# Side-chain preferences of a minibinder against a cupin domain protein

The target was a cupin domain protein from the Bacteroidota/Chlorobiota group, and the sequence used may represent one domain of it.

Target sequence: MDTIQEKILPKLLLLDKKDQHKVLRVTGEAGMSMPEHISTKEAVVIIQEGEATFEIDHKNYNLKKDDVFIIPAGAKHKLDIQSNFQAVVIMDIDSQIEFIN

The site comprised a strand near the target's N-terminus, the loop leading into it, and a neighbouring hydrophobic patch. A 92-residue minibinder lay against it with its first helix and three strands. All structures and binding effects described here were computed, and none was measured.

Starting binder sequence: HLSKEEKAEIKRRQEREIDAIADVLIRFVLRNSGKYTPKEMIAQLKKIVKENYKGYKLTLAGNVKDHLAFKLSDENGNEILIMVAKKYLKPQ

A model of the two together, with the target as the first chain:
């Protein structure tokens, strides 16, 4: 019998959108992942809670609360969530998230 | 005339509403794990939104090797992206 329950899939909530920027919140739980994607323009990521492994251009980074980093435009990345996770992502209003495959 | 605080409260309520609908969809996926192919699950989730949540729209934002990505949006510009791992779906 599979454990029910606690497998909330990763969500990206649009928090605000203005003339130049939009702000998203990423939430998820341990064991969840986001598939490989790009942002067509730079994305600033601010970790508010929890821990995740980011693979960016085939290199792994373990990021946690209070870490801030910038994902370069067009860099292929994915993330694997290690513990209850919340991050804010800030990007240009014209930036697009494009999934690969 | 709405104050800044009143506008912020409306926005927070809208965010809670779209987040709650996203959870209904996620719960459906999990409760029906292995029952539907990707194509069937896309149809089921769109049907749930169309039939139960007027003013919301569900679109497929991505279909890649291991995941589906859905965008749920309302008429006020709120959006939420939901990732569904294909391990919860029936193989094609």
């Amino acid at each position: 019998m599979d454990t029910i329950q606690e497998k909330i899939l990763p969500k990206l909530l649009l928090l605000d959108k203005k003339d130049q920027h939009k702000v998203l919140r990423v939430t998820g739980e341990a064991g969840m992942s986001m598939p490989e994607h790009i942002s067509t323009k730079e994305a600033v990521v601010i970790i508010q809670e929890g821990e995740a492994t980011f693979e960016i251009d085939h290199k792994n980074y373990n990021l946690k609360k209070d870490d801030v980093f910038i994902i370069p435009a067009g860099a292929k990345h994915k993330l694997d969530i290690q513990s209850n996770f919340q991050a804010v992502v800030i990007m240009d209003i014209d930036s697009q998230i494009e999934f690969i495959n | 005339h709405l104050s800044k605080e009143e506008k912020a409260e409306i926005k927070r309520r809208q965010e809670r509403e779209i987040d709650a609908i996203a959870d209904v969809l996620i719960r459906f996926v999990l409760r029906n794990s292995g029952k539907y192919t990707p194509k069937e699950m896309i149809a089921q989730l769109k049907k749930i939104v169309k039939e139960n949540y007027k003013g919301y729209k569900l679109t497929l934002a991505g279909n890649v090797k291991d995941h589906l990505a859905f965008k749920l949006s309302d008429e006020n510009g709120n959006e939420i992206l939901i990732m569904v791992a294909k391990k919860y779906l029936k193989p094609q």

In the starting model, the binder's third strand paired with the target through backbone hydrogen bonds to target P10, L12 and L14. The helix covered target K7, L9 and K11, while side chains from the binder's sheet met the patch formed by target M34, P35 and F99. Each variant was compared with the baseline, meaning the best design up to that point. Every swap was made in the binder.

## The edge of the sheet and the charged helix residues

The first variant, H67S, replaced a second-strand histidine that rested on target P35. Predicted binding was essentially unchanged, so the starting design remained the baseline. Serine still touched target P35, and binder M83 now reached it too, suggesting that the histidine ring was dispensable in this setting.

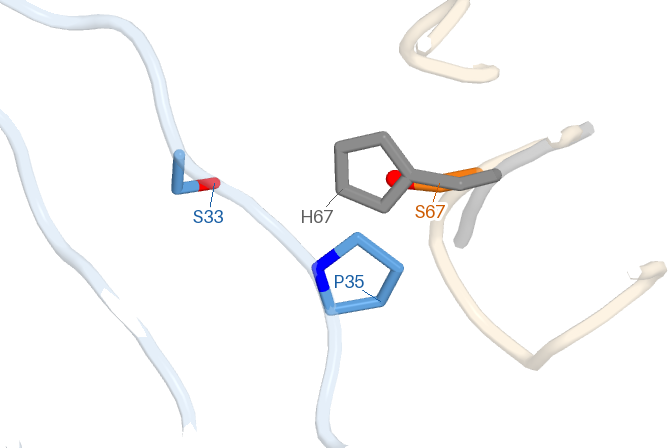
H67S is shown beside target S33 and P35, with the old side chain in gray, the new one in orange and target residues in blue. The close-ups each come from a single predicted structure, whose polar contacts are dashed; the text goes by what most predictions agree on, which may be fewer bonds.

K11L and G62N were tried together. Binder K11, on the helix, had only grazed target L15, and binder G62, on the first strand, had minimal contact with target F99. The pair was predicted to diminish binding sharply and was dropped. No reliable bound arrangement emerged, so contacts could not explain the loss or assign it to either swap.

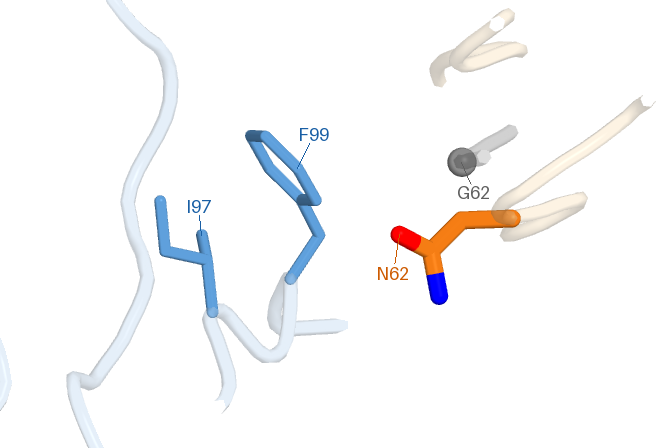
G62N is shown with target I97 and F99.

Another variant combined D19N with V64I. Binder D19 had formed a salt bridge with target K11, while binder V64 lay against target P35, F99, I100 and N101. The result was expected to be a much weaker binder and was set aside. Its placement on the target was uncertain. Losing the negative charge was a plausible cause, although the extra bulk of isoleucine could also have contributed.

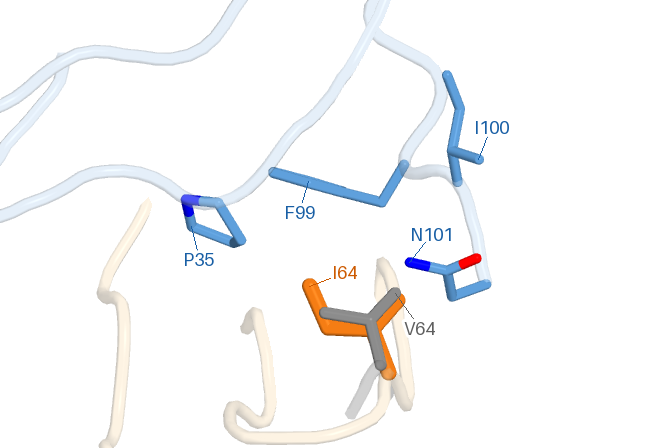
V64I is shown among target P35, F99, I100 and N101.

D19Q and H67Y changed the same partner of target K11, along with the histidine on target P35. These swaps were predicted to diminish binding, and the baseline stood. Again the complex could not be modelled with confidence. Both neutral replacements for binder D19 were consistent with a need for its charge, but neither was tested alone.

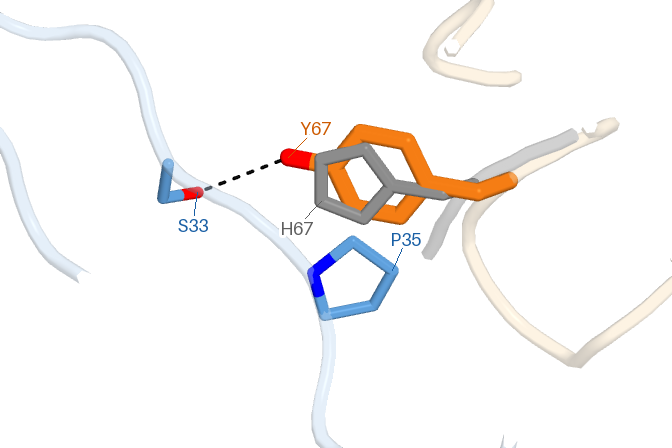
H67Y is shown next to target S33 and P35.

## The hydrophobic patch around target F99

E15L was paired with M83F. Binder E15, on the helix, had skimmed target L13, L14 and L15. Binder M83, on the third strand, had touched target P10, M34 and F99 and made a backbone hydrogen bond to that proline. Together the swaps were predicted to boost binding greatly, and both entered the baseline.

The new binder L15 settled against target L15. Binder F83 kept the methionine's contacts and added target L12 and P35. Elsewhere, binder V29 and L30 gained contact with target L9, while binder V64 lost target P35 and F99. Leucine probably suited its nonpolar surroundings better than glutamate, and the aromatic ring appeared to fill the patch more completely, but their contributions were not separated.

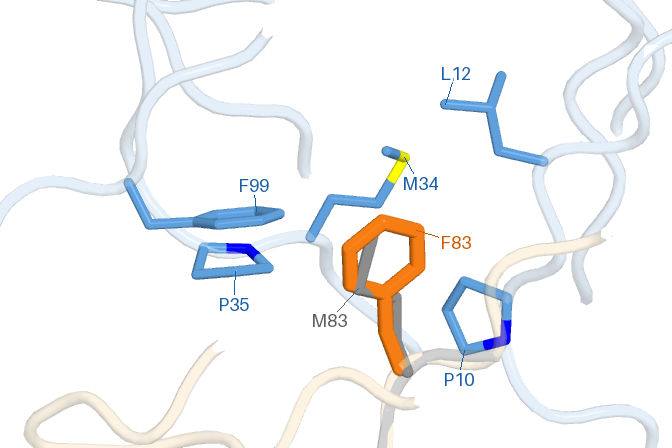
M83F is shown among target P10, L12, M34, P35 and F99.

G62A added a methyl group where glycine had scarcely reached target F99. This variant was expected to be a stronger binder and became the baseline. Alanine packed against the target's ring, although binder V84 lost contact with target L9. The methyl probably filled a small gap, and alanine may also have steadied the strand, since its backbone is less flexible than glycine's.

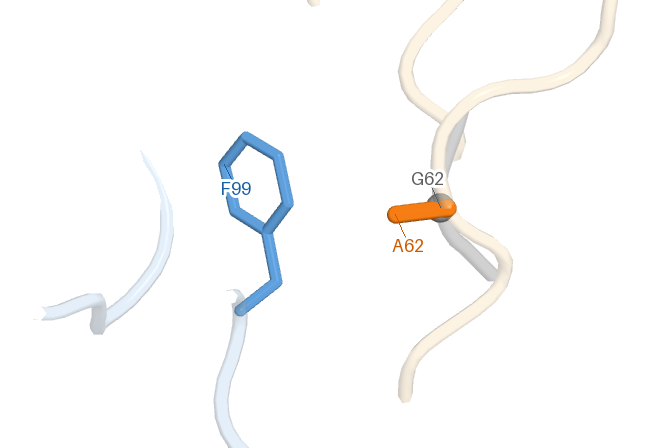
G62A is shown beside target F99.

H67F replaced a histidine that, in this baseline, both touched target P35 and hydrogen-bonded to the backbone of target S33. The swap was predicted to diminish binding and was not kept. Phenylalanine retained the proline contact but could not make the hydrogen bond, and binder V84 regained target L9. A large nonpolar ring may have fitted poorly beside the polar backbone. The serine tolerated earlier was small and polar, and had been tested in a baseline lacking that bond.

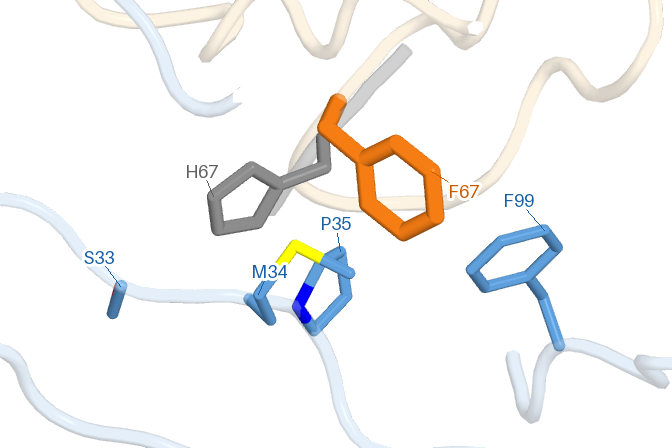
H67F is shown with target S33, M34, P35 and F99.

I82L and F83R altered neighbours on the third strand. Binder I82 had brushed target P10, whereas binder F83 spanned target P10, L12, M34, P35 and F99. The variant was expected to be a far weaker binder, and neither swap was retained.

The binder shifted on the target. Its L82 met target K11, and its R83 kept target M34 and F99 but moved its backbone hydrogen bond from target P10 to L9. Binder I26, V29 and L30 all lost target L9, with the latter two moving onto target I8. A charge in the hydrophobic patch probably disturbed the strand pairing, though I82L could not be excluded as a cause.

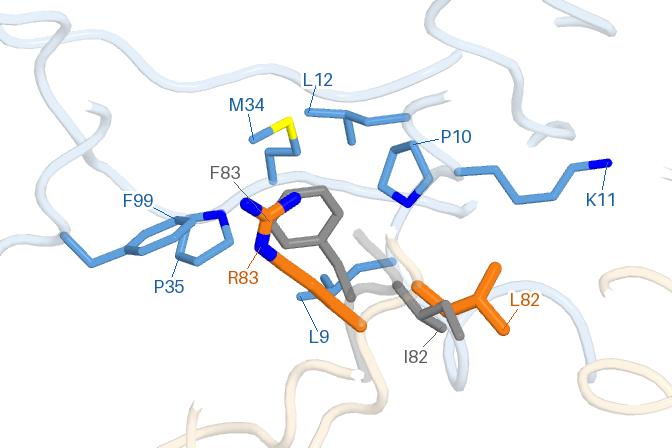
F83R and I82L are shown with target L9, P10, K11, L12, M34, P35 and F99.

A69I enlarged a second-strand residue that already touched target F99. It was predicted to boost binding and was carried forward. Isoleucine stayed on that ring, while binder L81 gained contact with it and binder V64 returned to target P35. The branched side chain, well suited to a strand, probably tightened packing across the patch.

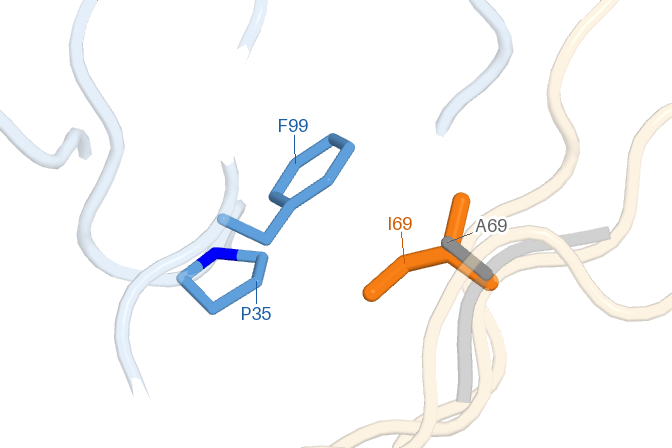
A69I is shown near target P35 and F99.

## Along the paired strands and the adjoining loop

K11Q changed the binder lysine that lay at the margin of target L15 and D16. Expected binding stayed about level, and the lysine was retained. Glutamine hydrogen-bonded to the backbone of target L15, while target E6 gained a contact with binder R27 and a salt bridge with binder R31. These peripheral interactions may have done little more than replace interactions with water.

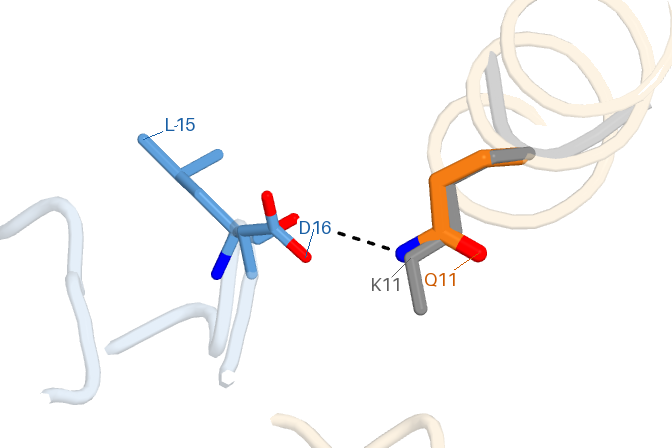
Binder K11Q is shown beside target L15 and D16.

L30I and F83Y came together. Binder L30 had rested on target K7 and L9, and binder F83 on target P10, L12 and the hydrophobic patch. No appreciable change in binding was predicted, so the baseline held. Isoleucine preserved the leucine's contacts, and tyrosine kept all of the phenylalanine's except target L12. Binder L81 lost target F99, while binder R27 reached target E6. Both positions seemed to accept a close chemical relative.

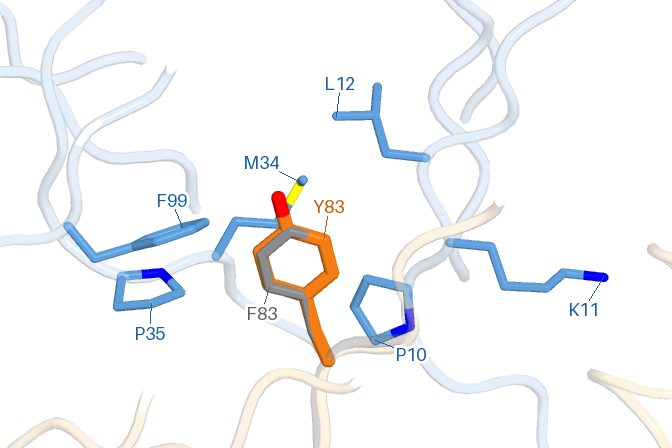
F83Y is shown among target P10, K11, L12, M34, P35 and F99.

I80V shortened a third-strand side chain lying against target K11 and L13. The variant was expected to bind about as well as the baseline and was not adopted. Valine reached both residues, although binder F83 lost target L12. The smaller branched side chain was apparently sufficient here.

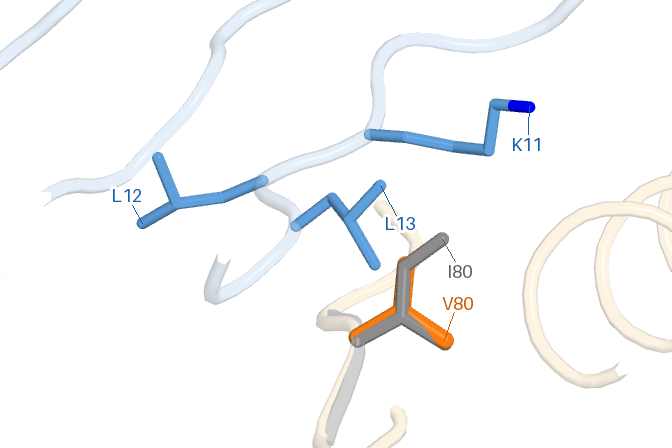
I80V is shown alongside target K11, L12 and L13.

V64M was combined with L81V. Binder V64 had touched target P35 and N101, and binder L81 had packed against target L12 and F99. Together they were predicted to diminish binding severely, and both were discarded.

Methionine added target F99 and I100. Valine kept the backbone hydrogen bond to target L12 but lost the leucine's packing. Binder A62 also lost target F99 and binder F83 lost target L12, while binder R31 gained a salt bridge to target E6. The shorter valine may have left a cavity, the methionine may have crowded its neighbours, or both.

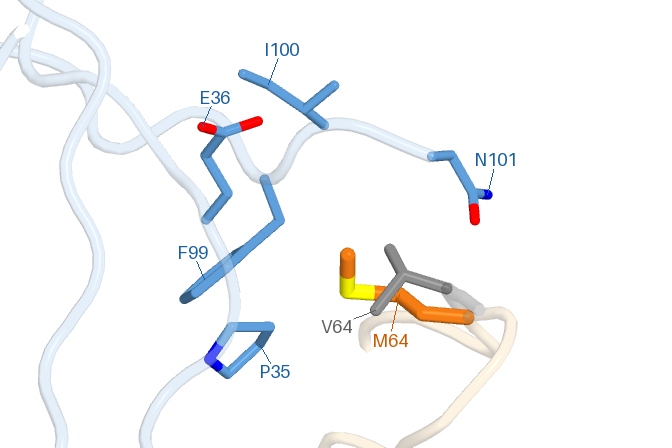
V64M is shown with target P35, E36, F99, I100 and N101.

## Around target K11 and L12

A22Q replaced a helix alanine that made only glancing contact with target K11. A much weaker binder was expected, and alanine stayed. The modelling gave no dependable pose from which to read new contacts. One possibility was that glutamine needed more room than this part of the helix allowed.

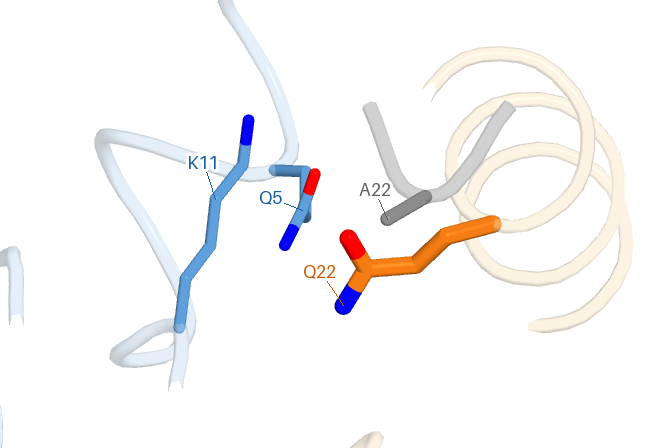
A22Q is shown with target Q5 and K11.

D23F put an aromatic ring in place of the other aspartate that formed a salt bridge with target K11. The swap was predicted to diminish binding greatly and was rejected. Phenylalanine found no consistent partner on the target. Because this swap stood alone, it gave the clearest indication that an acidic partner for the target lysine mattered.

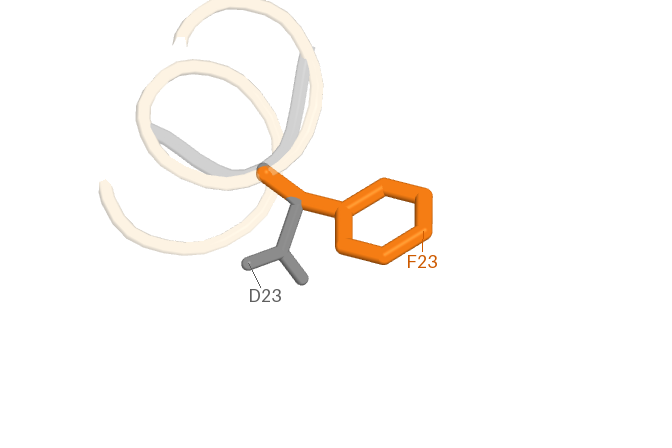
D23F is shown with the old binder laid onto the new pose and no target residue close enough to be drawn.

L81M exchanged the leucine on target L12 and F99 for a more flexible side chain. Predicted binding was much the same, and leucine remained. Methionine preserved both contacts and the backbone hydrogen bond to target L12. Set beside the packing lost with valine, this suggested that reach mattered more here than exact shape.

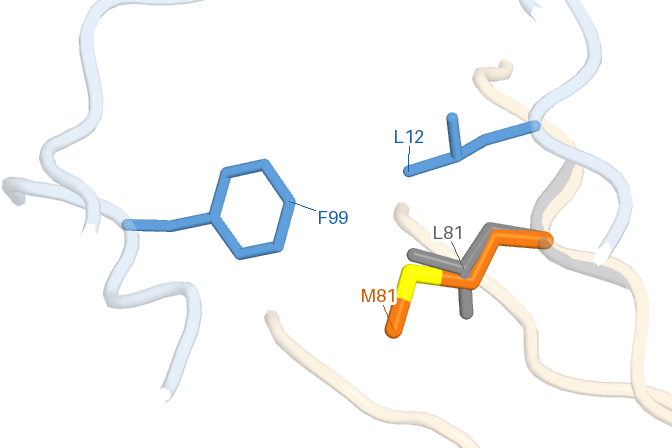
L81M is shown beside target L12 and F99.

## The interface as a whole

The best design carried E15L, G62A, A69I and M83F. It was expected to be a far stronger binder than the starting design, and its interface was modelled with confidence.

Final binder sequence: HLSKEEKAEIKRRQLREIDAIADVLIRFVLRNSGKYTPKEMIAQLKKIVKENYKGYKLTLAANVKDHLIFKLSDENGNEILIFVAKKYLKPQ

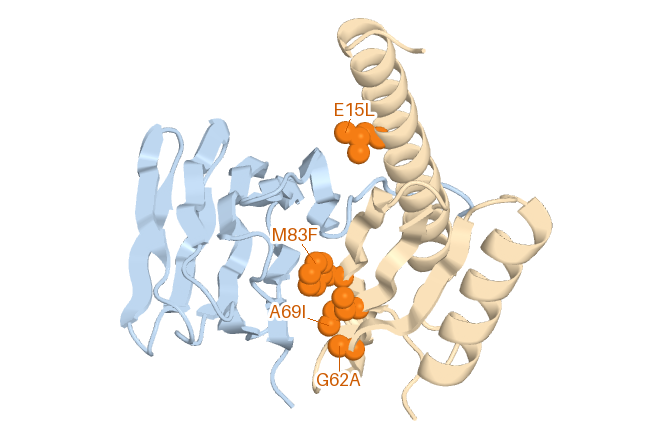
The final complex is shown with the target in pale blue, the binder in pale orange and the side chains that differ from the start as orange spheres.

The predictions favored a binder whose positions 79, 81 and 83 paired with the backbone of target L14, L12 and P10, with close hydrophobic packing around target F99. On the binder's sheet, that meant alanine at 62, isoleucine at 69, leucine or methionine at 81, and an aromatic ring at 83. Position 80 accepted isoleucine or valine, position 64 kept its valine, and histidine was preferred to phenylalanine at 67.

On the binder's helix, the favored arrangement had aspartates at 19 and 23 facing target K11, a small residue at 22, and nonpolar residues at 26, 29 and 30 over target L9. It also had leucine at 15, whose predicted benefit was seen only together with M83F.

The predictions argued most directly against glutamine at binder position 22 and phenylalanine at 23 or 67. Paired swaps gave less certain warnings against neutralizing 19, placing a charge at 83, enlarging 64, shortening 81, or combining leucine at 11 with asparagine at 62. Extra polar contacts at the rim brought no predicted gain.